Engineer: The target is a type II toxin-antitoxin system RelE/ParE family toxin from Pseudidiomarina: MTTIVNYSDSFISQLDAEFNYLRKKVGSRASSEWLAQIMKRFETKVKPFPLSCPRCDEAMVLGYDNYYEYIDAKSQCRVIYRFNEQVTALLFIRTRQDLRDQLFQLVLMSP

The starting antibody Fv, numbered sequentially along each chain, is: VH: QVQLVQSGAEVKKPGASVKVSCKASGMTFTSSNIHWVRQAPGQGLEWMGYIALNNGNTKYNEKFKGKATMTSDTSASTAYMELSSLRSDDTAVYYCARSFWVSSELSYWGQGTTVTVSS VL: DIVMTQSPSTLSASVGDRVTITCKASQSINKKLAWYQQKPGKAPKLLISDADILDSGVPSRFSGSGSGTEFTLTISSLQPDDFATYFCQQYKSFPLTFGQGTKLEIK

The two are predicted to dock like this:
């Protein structure tokens, strides 16, 4: 049984920012397909096996053990997601810079 | 290569329904929004709505609510639009077009499906 | 709804000419504007997104500019393949809306 994957507003905003960055380099079509493949690889990994990615160390420091980090090998982009019966993709990032601060803000704004 | 291939032309009588298909190939179907755009003879382009293929959510132009129904079949990589209660002023070419699900410029277009409504 | 108004509605030009097509939005759309080329009997083709980003495979003689409410599409040296109808489209807010089109005809 595969799990449902939800996407937060913060995730959508970060994905849109990456799309705008890439399309200035390579155009809309190439950019959308590149990002779509990252999303496909992410979902292929986590829908059947939501616990298979490493726990997010930055979230563990904040006291939360149900946050995970998917690293996309081709792009080195990262998806930070939470699992509680369903997957919620929370952050789409290229680097770990400021990850702790981003998670802190998300955790404070989420019930 | 990325393609959107639509079903063939339709000739219908007033009051009938028509269902147009849009099959995607060469792209990641589930991270796409499929939009439907109509063009009446000699007229410009008119956005009808979209379906989000990652979750099945739809958004309709108010003008076409009740007229158009948009659905998808992920296993067939196909989006559909059904037009009900056809009238002669529904005669147009209907395009499907693809956007990435976070942005709405229409990067790929189907070849169009001509729907002719005449008595 | 955001109304998109193109000018001119019809433009006659010769091969080699520089042509400019203008698109005006009824309210600010920032840079959320696309340009499409449509030839008779064919689907539209994306030329430009985000007002000024040329799509892959589009000749460099095409360029876009603008922000807010006023936008232009420029063809620097018109080629025979460029005779077509051009549409702008805003994607800032729903419903998505198109300009009425500009038909570019050979003189």
């Amino acid at each position: 049984m595969t799990t449902i994957v939800n996407y937060s507003d913060s995730f959508i905003s970060q994905l849109d920012a990456e799309f705008n960055y890439l399309r200035k380099k390579v155009g809309s079509r190439a950019s959308s397909e590149w990002l779509a493949q990252i999303m496909k690889r992410f979902e292929t990994k986590v829908k059947p096996f939501p616990l298979s990615c490493p726990r997010c160390d930055e979230a563990m420091v904040l006291g939360y053990d149900n946050y995970y980090e998917y690293i996309d090998a081709k792009s080195q982009c990262r998806v930070i997601y939470r699992f509680n019966e369903q997957v919620t993709a929370l952050l789409f990032i290229r680097t770990r810079q400021d990850l702790r601060d981003q998670l802190f803000q998300l955790v404070l704004m989420s019930p | 290569q990325v393609q959107l291939v639509q079903s063939g032309a339709e000739v219908k009588k007033p009051g009938a329904s028509v269902k147009v298909s849009c099959k995607a190939s060469g792209m990641t179907f589930t991270s796409s929004n499929i939009h439907w755009v109509r063009q009446a003879p000699g007229q410009g382009l008119e956005w009808m709505g979209y379906i989000a293929l990652n979750n099945g959510n739809t958004k309709y132009n108010e003008k076409f609510k009740g007229k158009a129904t948009m659905t998808s079949d992920t296993s067939a990589s196909t989006a559909y639009m059904e037009l009900s209660s056809l009238r002669s002023d529904d005669t147009a070419v209907y395009y499907c077009a693809r956007s990435f699900w976070v942005s709405s410029e229409l990067s790929y277009w189907g070849q169009g499906t001509t729907v002719t409504v005449s008595s | 709804d955001i109304v998109m108004t193109q000018s001119p509605s019809t433009l006659s030009a010769s091969v080699g000419d520089r042509v400019t097509i203008t698109c005006k939005a009824s309210q600010s759309i920032n840079k959320k504007l696309a340009w499409y080329q449509q030839k008779p009997g064919k689907a539209p083709k994306l030329l430009i997104s985000d007002a000024d980003i040329l799509d892959s495979g589009v000749p460099s003689r095409f360029s876009g500019s603008g922000s807010g409410t006023e936008f232009t599409l420029t063809i620097s040296s018109l080629q025979p393949d460029d005779f077509a109808t051009y549409f702008c489209q805003q994607y800032k807010s729903f419903p998505l809306t198109f300009g009425q089109g500009t038909k570019l005809e050979i003189k």

Analyst: All structures and binding changes here are computational predictions, not observations.

Engineer: After VH R98H + VH Y108A + VL Y91P, does binding go down?

Analyst: Yes, predicted binding goes down. In the start, VH Arg98 and VL Tyr91 hydrogen-bond to target Ser32 and Arg23 respectively, and VH Tyr108 rests against target Arg29. The variant cannot be placed reliably, so losing these contacts is only a plausible cause. The start remains the incumbent.

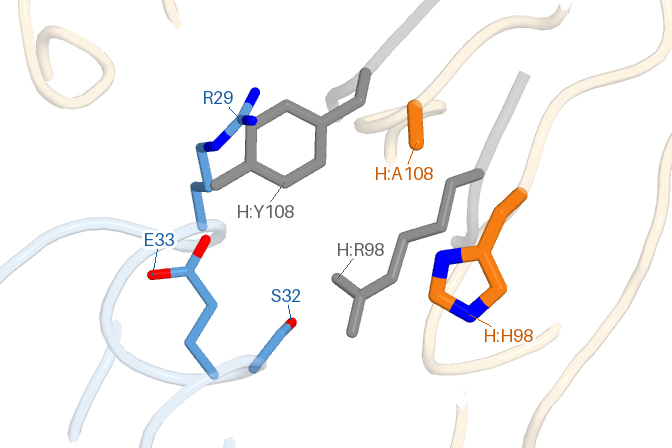
VH R98H + VH Y108A near target Arg29, Ser32 and Glu33, with old side chains gray, new ones orange and target residues blue. The close-ups each come from a single predicted structure, whose polar contacts are dashed; the description keeps to bonds found in a majority of the models.

Engineer: Which way does binding move with VH S103Y + VL L54I?

Analyst: Sharply downward, in the prediction. VH Ser103 lies against target Phe19, while VL Leu54 only grazes target Gly27. No dependable arrangement emerges for the variant. Tyrosine may be too bulky beside Phe19, but neither mutation is isolated.

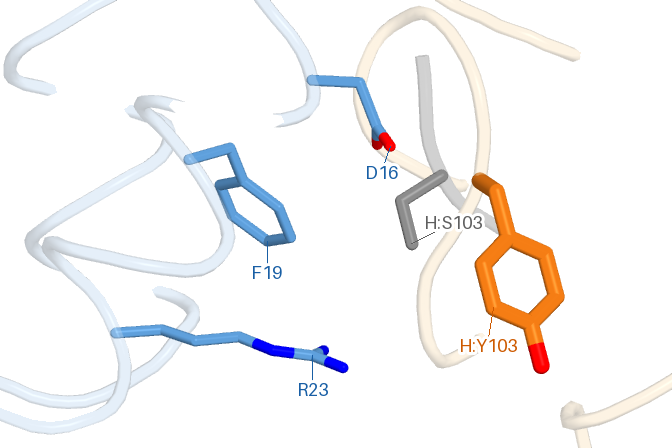
VH S103Y with target Asp16, Phe19 and Arg23.

Engineer: If VH T30S + VH N54R is the only difference from the incumbent, does binding stay the same?

Analyst: No, it is predicted to increase. Neither position holds a steady target contact before or after, so the contacts do not explain the gain. Both mutations carry forward.

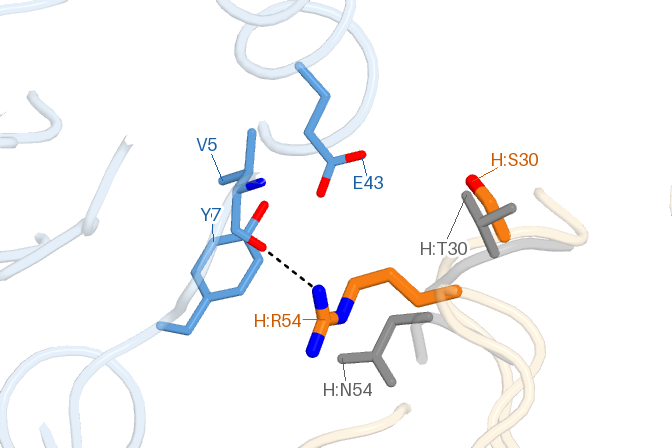
VH T30S + VH N54R with target Val5, Tyr7 and Glu43.

Engineer: Characterise the outcome of VH T28Y + VH S103N + VL D50E.

Analyst: Predicted binding is about unchanged, and the incumbent stays. VH Tyr28 trades threonine's contacts with target Ala36 and Gln37 for Met39 and a hydrogen bond to Glu43. VH Asn103 loses target Phe19, while VL Glu50 preserves the negative charge and salt bridge to target Arg23. Gains and losses may cancel.

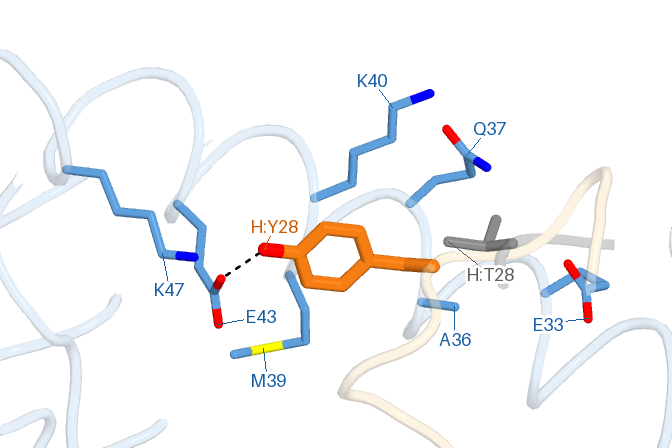
VH T28Y with target Ala36, Gln37, Met39, Lys40 and Glu43.

Engineer: Is it true that VL S49D leaves binding unaffected?

Analyst: No, modelled binding rises. In the incumbent, this framework serine only brushes target Arg23 and Ser28. Aspartate forms a salt bridge with the first and a hydrogen bond with the second, suggesting that this basic patch welcomes another acid. The backbone hydrogen bond to target Arg29 also passes from VL Ser56 to VH Ser107. The mutation is kept.

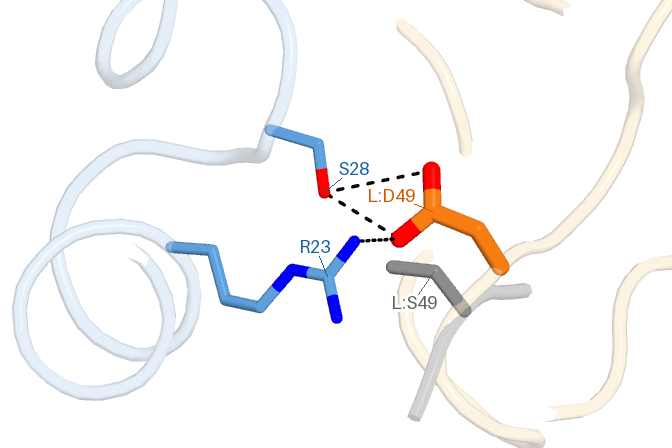
VL S49D with target Arg23 and Ser28.

Engineer: How does VH V102R alter the interaction?

Analyst: The predicted interaction is diminished. This CDR-H3 valine sits against target Leu15 and Asp16. Arginine makes salt bridges to target Asp9 and Asp16 but gives up Leu15, and VH Thr28 loses target Ala36, Gln37 and Lys40. The new charge pairs apparently fail to repay those losses.

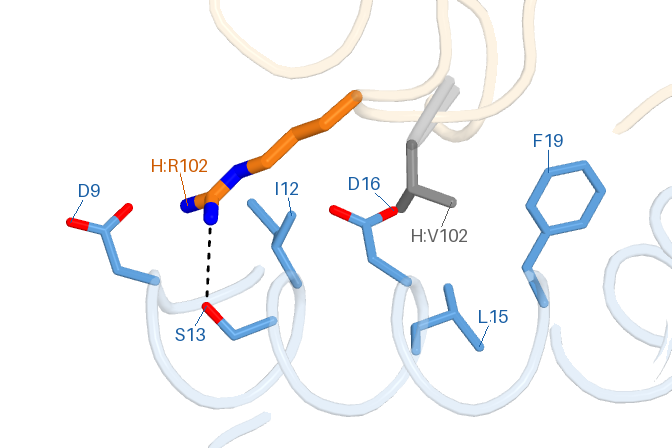
VH V102R with target Asp9, Ile12, Ser13, Leu15 and Asp16.

Engineer: Does binding fall after VH R98L + VH V102M + VH S107A?

Analyst: Yes, computed binding falls steeply. VH Leu98 loses the salt bridge that arginine makes to target Glu33 in the incumbent. VH Met102 keeps target Asp16 but leaves Leu15, and VH Ala107 loses the backbone hydrogen bond to target Arg29. The whole binder shifts, so blame is hard to assign.

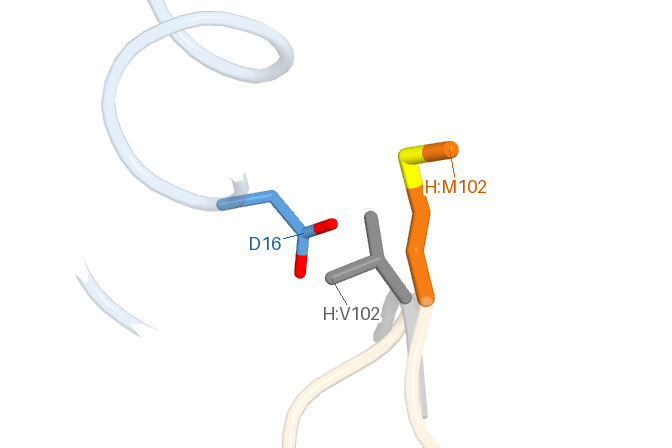
VH V102M with target Asp16, the old binder overlaid on the new pose.

Engineer: Give the direction of any change for VH S103M + VL D50K.

Analyst: Downward: predicted binding deteriorates greatly. VL Asp50 pairs with target Arg23, which lysine would probably repel, and methionine may crowd target Phe19 where VH Ser103 fits. Both ideas rest on the old contacts, because the variant has no trustworthy placement.

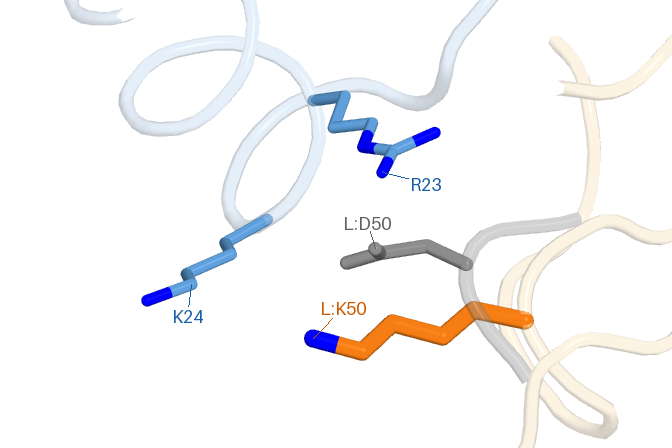
VL D50K with target Arg23 and Lys24.

Engineer: With only VH T28W + VH V102E added to the incumbent, does binding remain the same?

Analyst: No, it is expected to decrease. VH Trp28 reaches target Tyr7, Leu15, Met39 and Glu43, giving up threonine's contacts with Gln37 and Lys40. VH Glu102 loses target Leu15 and brings a negative charge beside Asp16, while VH Phe100 loses target Ala36. Repulsion and disturbed packing may outweigh the larger ring's reach.

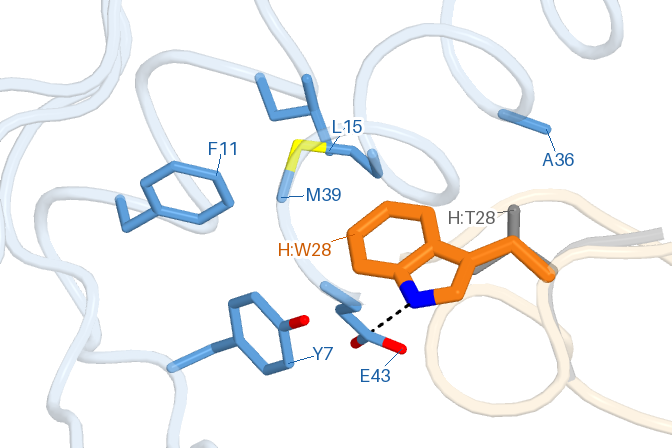
VH T28W with target Tyr7, Leu15, Ala36, Met39 and Glu43, the old binder overlaid on the new pose.

Engineer: What is the binding outcome of VL D55T + VL Y91F?

Analyst: Impaired binding is predicted. VL Thr55 still touches target Arg29 but lacks aspartate's salt bridge, while VL Phe91 leans on target Arg23 more than tyrosine does. The missing charge pair is a likely cause, though this step does not separate the mutations.

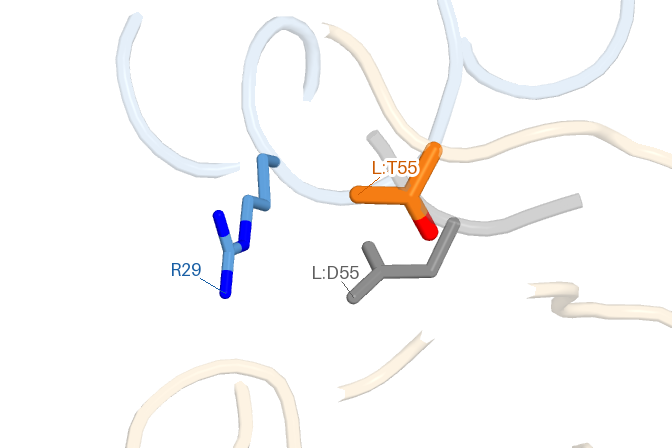
VL D55T with target Arg29.

Engineer: Does VH S31V leave binding unaffected?

Analyst: Yes, essentially unaffected in the prediction. Valine keeps serine's contact with target Ala36 and adds Met39. This nonpolar helix face seems to tolerate the extra carbon without rewarding it, and the incumbent stays.

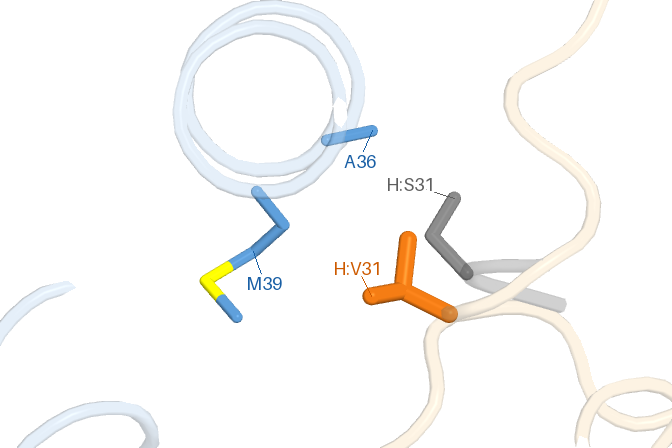
VH S31V with target Ala36 and Met39.

Engineer: State how VH R98Y + VH V102Y + VH S107Y alters the interaction.

Analyst: The modelled interaction is greatly diminished. VH Tyr98 loses the salt bridge to target Glu33, VH Tyr102 exchanges target Asp16 for Phe19, and VH Tyr107 adds contacts with target Ser28 and Ser32. Meanwhile VH Phe100 loses target Phe19, and VH Thr28 and Ser31 lose target Ala36. The added rings may displace existing packing.

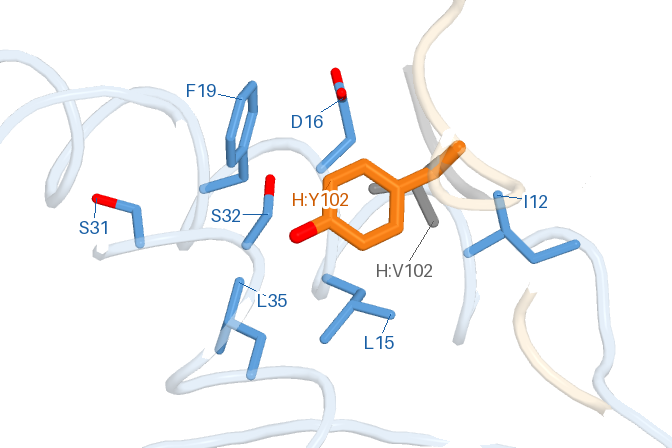
VH V102Y with target Leu15, Asp16 and Phe19 and their neighbours.

Engineer: After VH S107M + VL S56N, does binding go down?

Analyst: No, predicted binding stays about level. VH Met107 keeps the backbone hydrogen bond to target Arg29 and spreads over Ser28, Arg29 and Ser32. VL Asn56, like serine, only skims the target. The added contact brings no evident benefit, and neither mutation is kept.

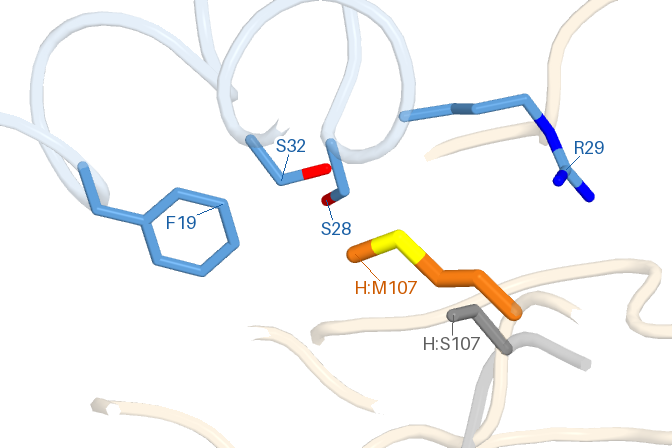
VH S107M with target Phe19, Ser28, Arg29 and Ser32.

Engineer: In which direction does VH Y108Q move binding?

Analyst: Neither way to any clear degree, as computed. Tyrosine lies along target Arg29 and hydrogen-bonds to it, whereas glutamine hardly reaches it. The ring therefore seems dispensable in this setting, perhaps because VL Asp55 still holds that arginine. The incumbent stays.

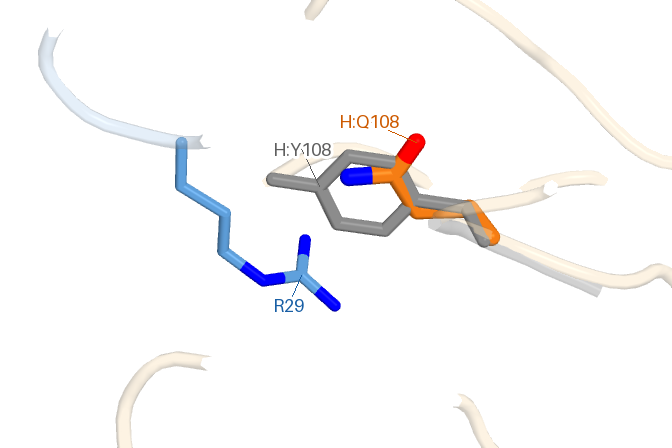
VH Y108Q with target Arg29.

Engineer: If VH Y108D + VL D55N is the only difference, is binding the same?

Analyst: No, it is predicted to increase. VH Asp108 replaces tyrosine's contacts with a salt bridge to target Arg29, while VL Asn55 gives up its predecessor's bridge to the same residue. The charge partner thus moves from VL to VH, where it may be better placed. Both mutations enter the incumbent.

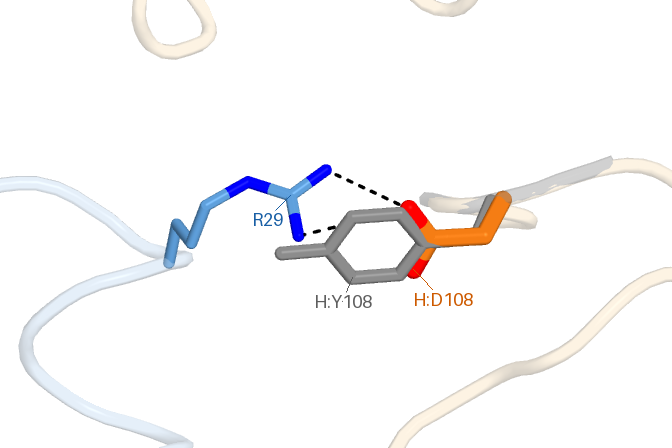
VH Y108D with target Arg29.

Engineer: Characterise the outcome of VH S31A + VH D108Y.

Analyst: Modelled binding is impaired. VH Ala31 touches target Ala36 as serine does. The restored VH Tyr108 rests on target Arg29 but cannot form a salt bridge, and neither can VL Asn55. Losing that charge pair plausibly explains the drop.

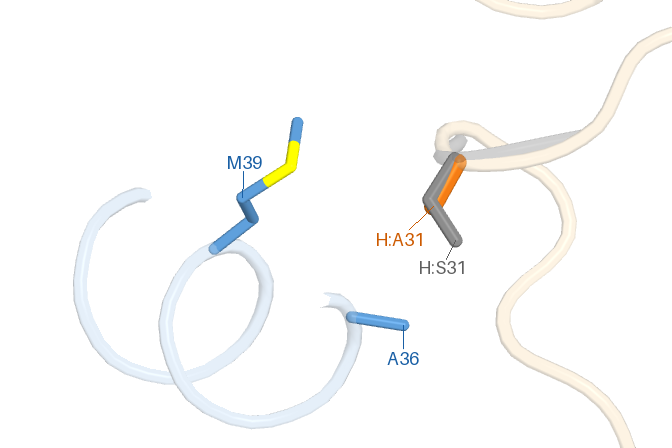
VH S31A with target Ala36 and Met39.

Engineer: Is it true that VH S31A + VH W101I + VH D108Y leaves binding unaffected?

Analyst: No, predicted binding rises, and all three are kept. Only VH W101I distinguishes this from the previous step, so it earns the credit in this background. Tryptophan contacts target Tyr7, Phe11 and Leu15, whereas isoleucine sits against Leu15 and Met39.

The smaller side chain may let CDR-H1 settle against the target helix: VH Ala31 adds target Met39, VH Ser30 hydrogen-bonds to target Glu43, and VH Thr28 gains target Lys40 and a hydrogen bond to the Ala36 backbone. VH Tyr108 meets target Arg29 with packing and a hydrogen bond in place of the salt bridge.

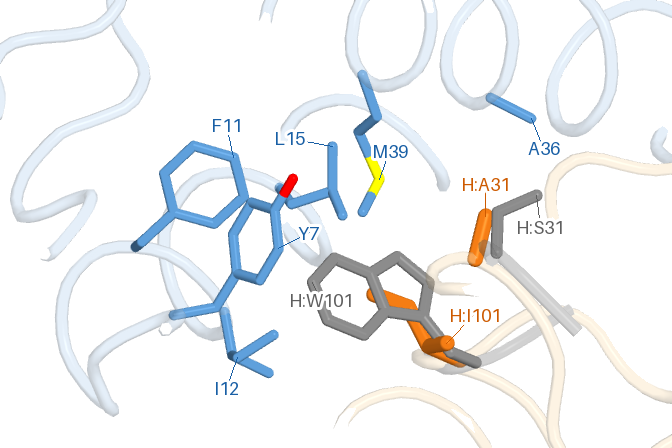
VH S31A + VH W101I with target Tyr7, Phe11, Leu15, Ala36 and Met39.

Engineer: Which design ranks best overall?

Analyst: This last one, whose predicted binding is far better than the start's, with a confidently modelled interface. It carries VH T30S + VH S31A + VH N54R + VH W101I + VL S49D + VL D55N: VH: QVQLVQSGAEVKKPGASVKVSCKASGMTFSASNIHWVRQAPGQGLEWMGYIALRNGNTKYNEKFKGKATMTSDTSASTAYMELSSLRSDDTAVYYCARSFIVSSELSYWGQGTTVTVSS VL: DIVMTQSPSTLSASVGDRVTITCKASQSINKKLAWYQQKPGKAPKLLIDDADILNSGVPSRFSGSGSGTEFTLTISSLQPDDFATYFCQQYKSFPLTFGQGTKLEIK

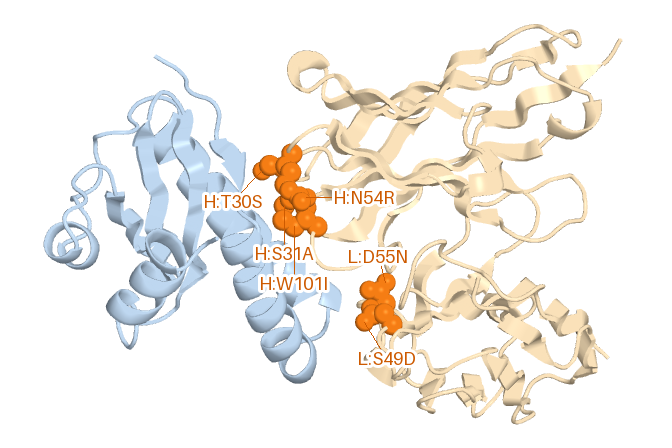
The final complex, with the target pale blue, the binder pale orange and side chains that differ from the start as orange spheres.

Engineer: What does this target want from a binder?

Analyst: The predictions favor a hydrophobic CDR-H3 core, with VH Phe100, Ile101 and Val102 covering target Leu15, Phe19, Leu35, Ala36 and Met39, and a small VH Ser103 alongside. Compact VH residues at 28, 30 and 31 follow the target helix from Ala36 to Glu43.

They also favor acids around target Arg23, supplied by VH Glu105, VL Asp49 and VL Asp50, the last also pairing with target Lys24. Target Arg29 seems to benefit from an acid at VH 108 or VL 55, although the best design manages with VH Tyr108 once VH Ile101 is present.

They disfavor arginine at VH 102. With less certainty, since the mutations come in combination, they also argue against glutamate or bulky residues there, large side chains at VH 103, a positive charge at VL 50 and replacing VH Arg98. Extra contacts alone often bring no predicted gain, so the preference is for matched charges and side chains that fit without displacing their neighbours.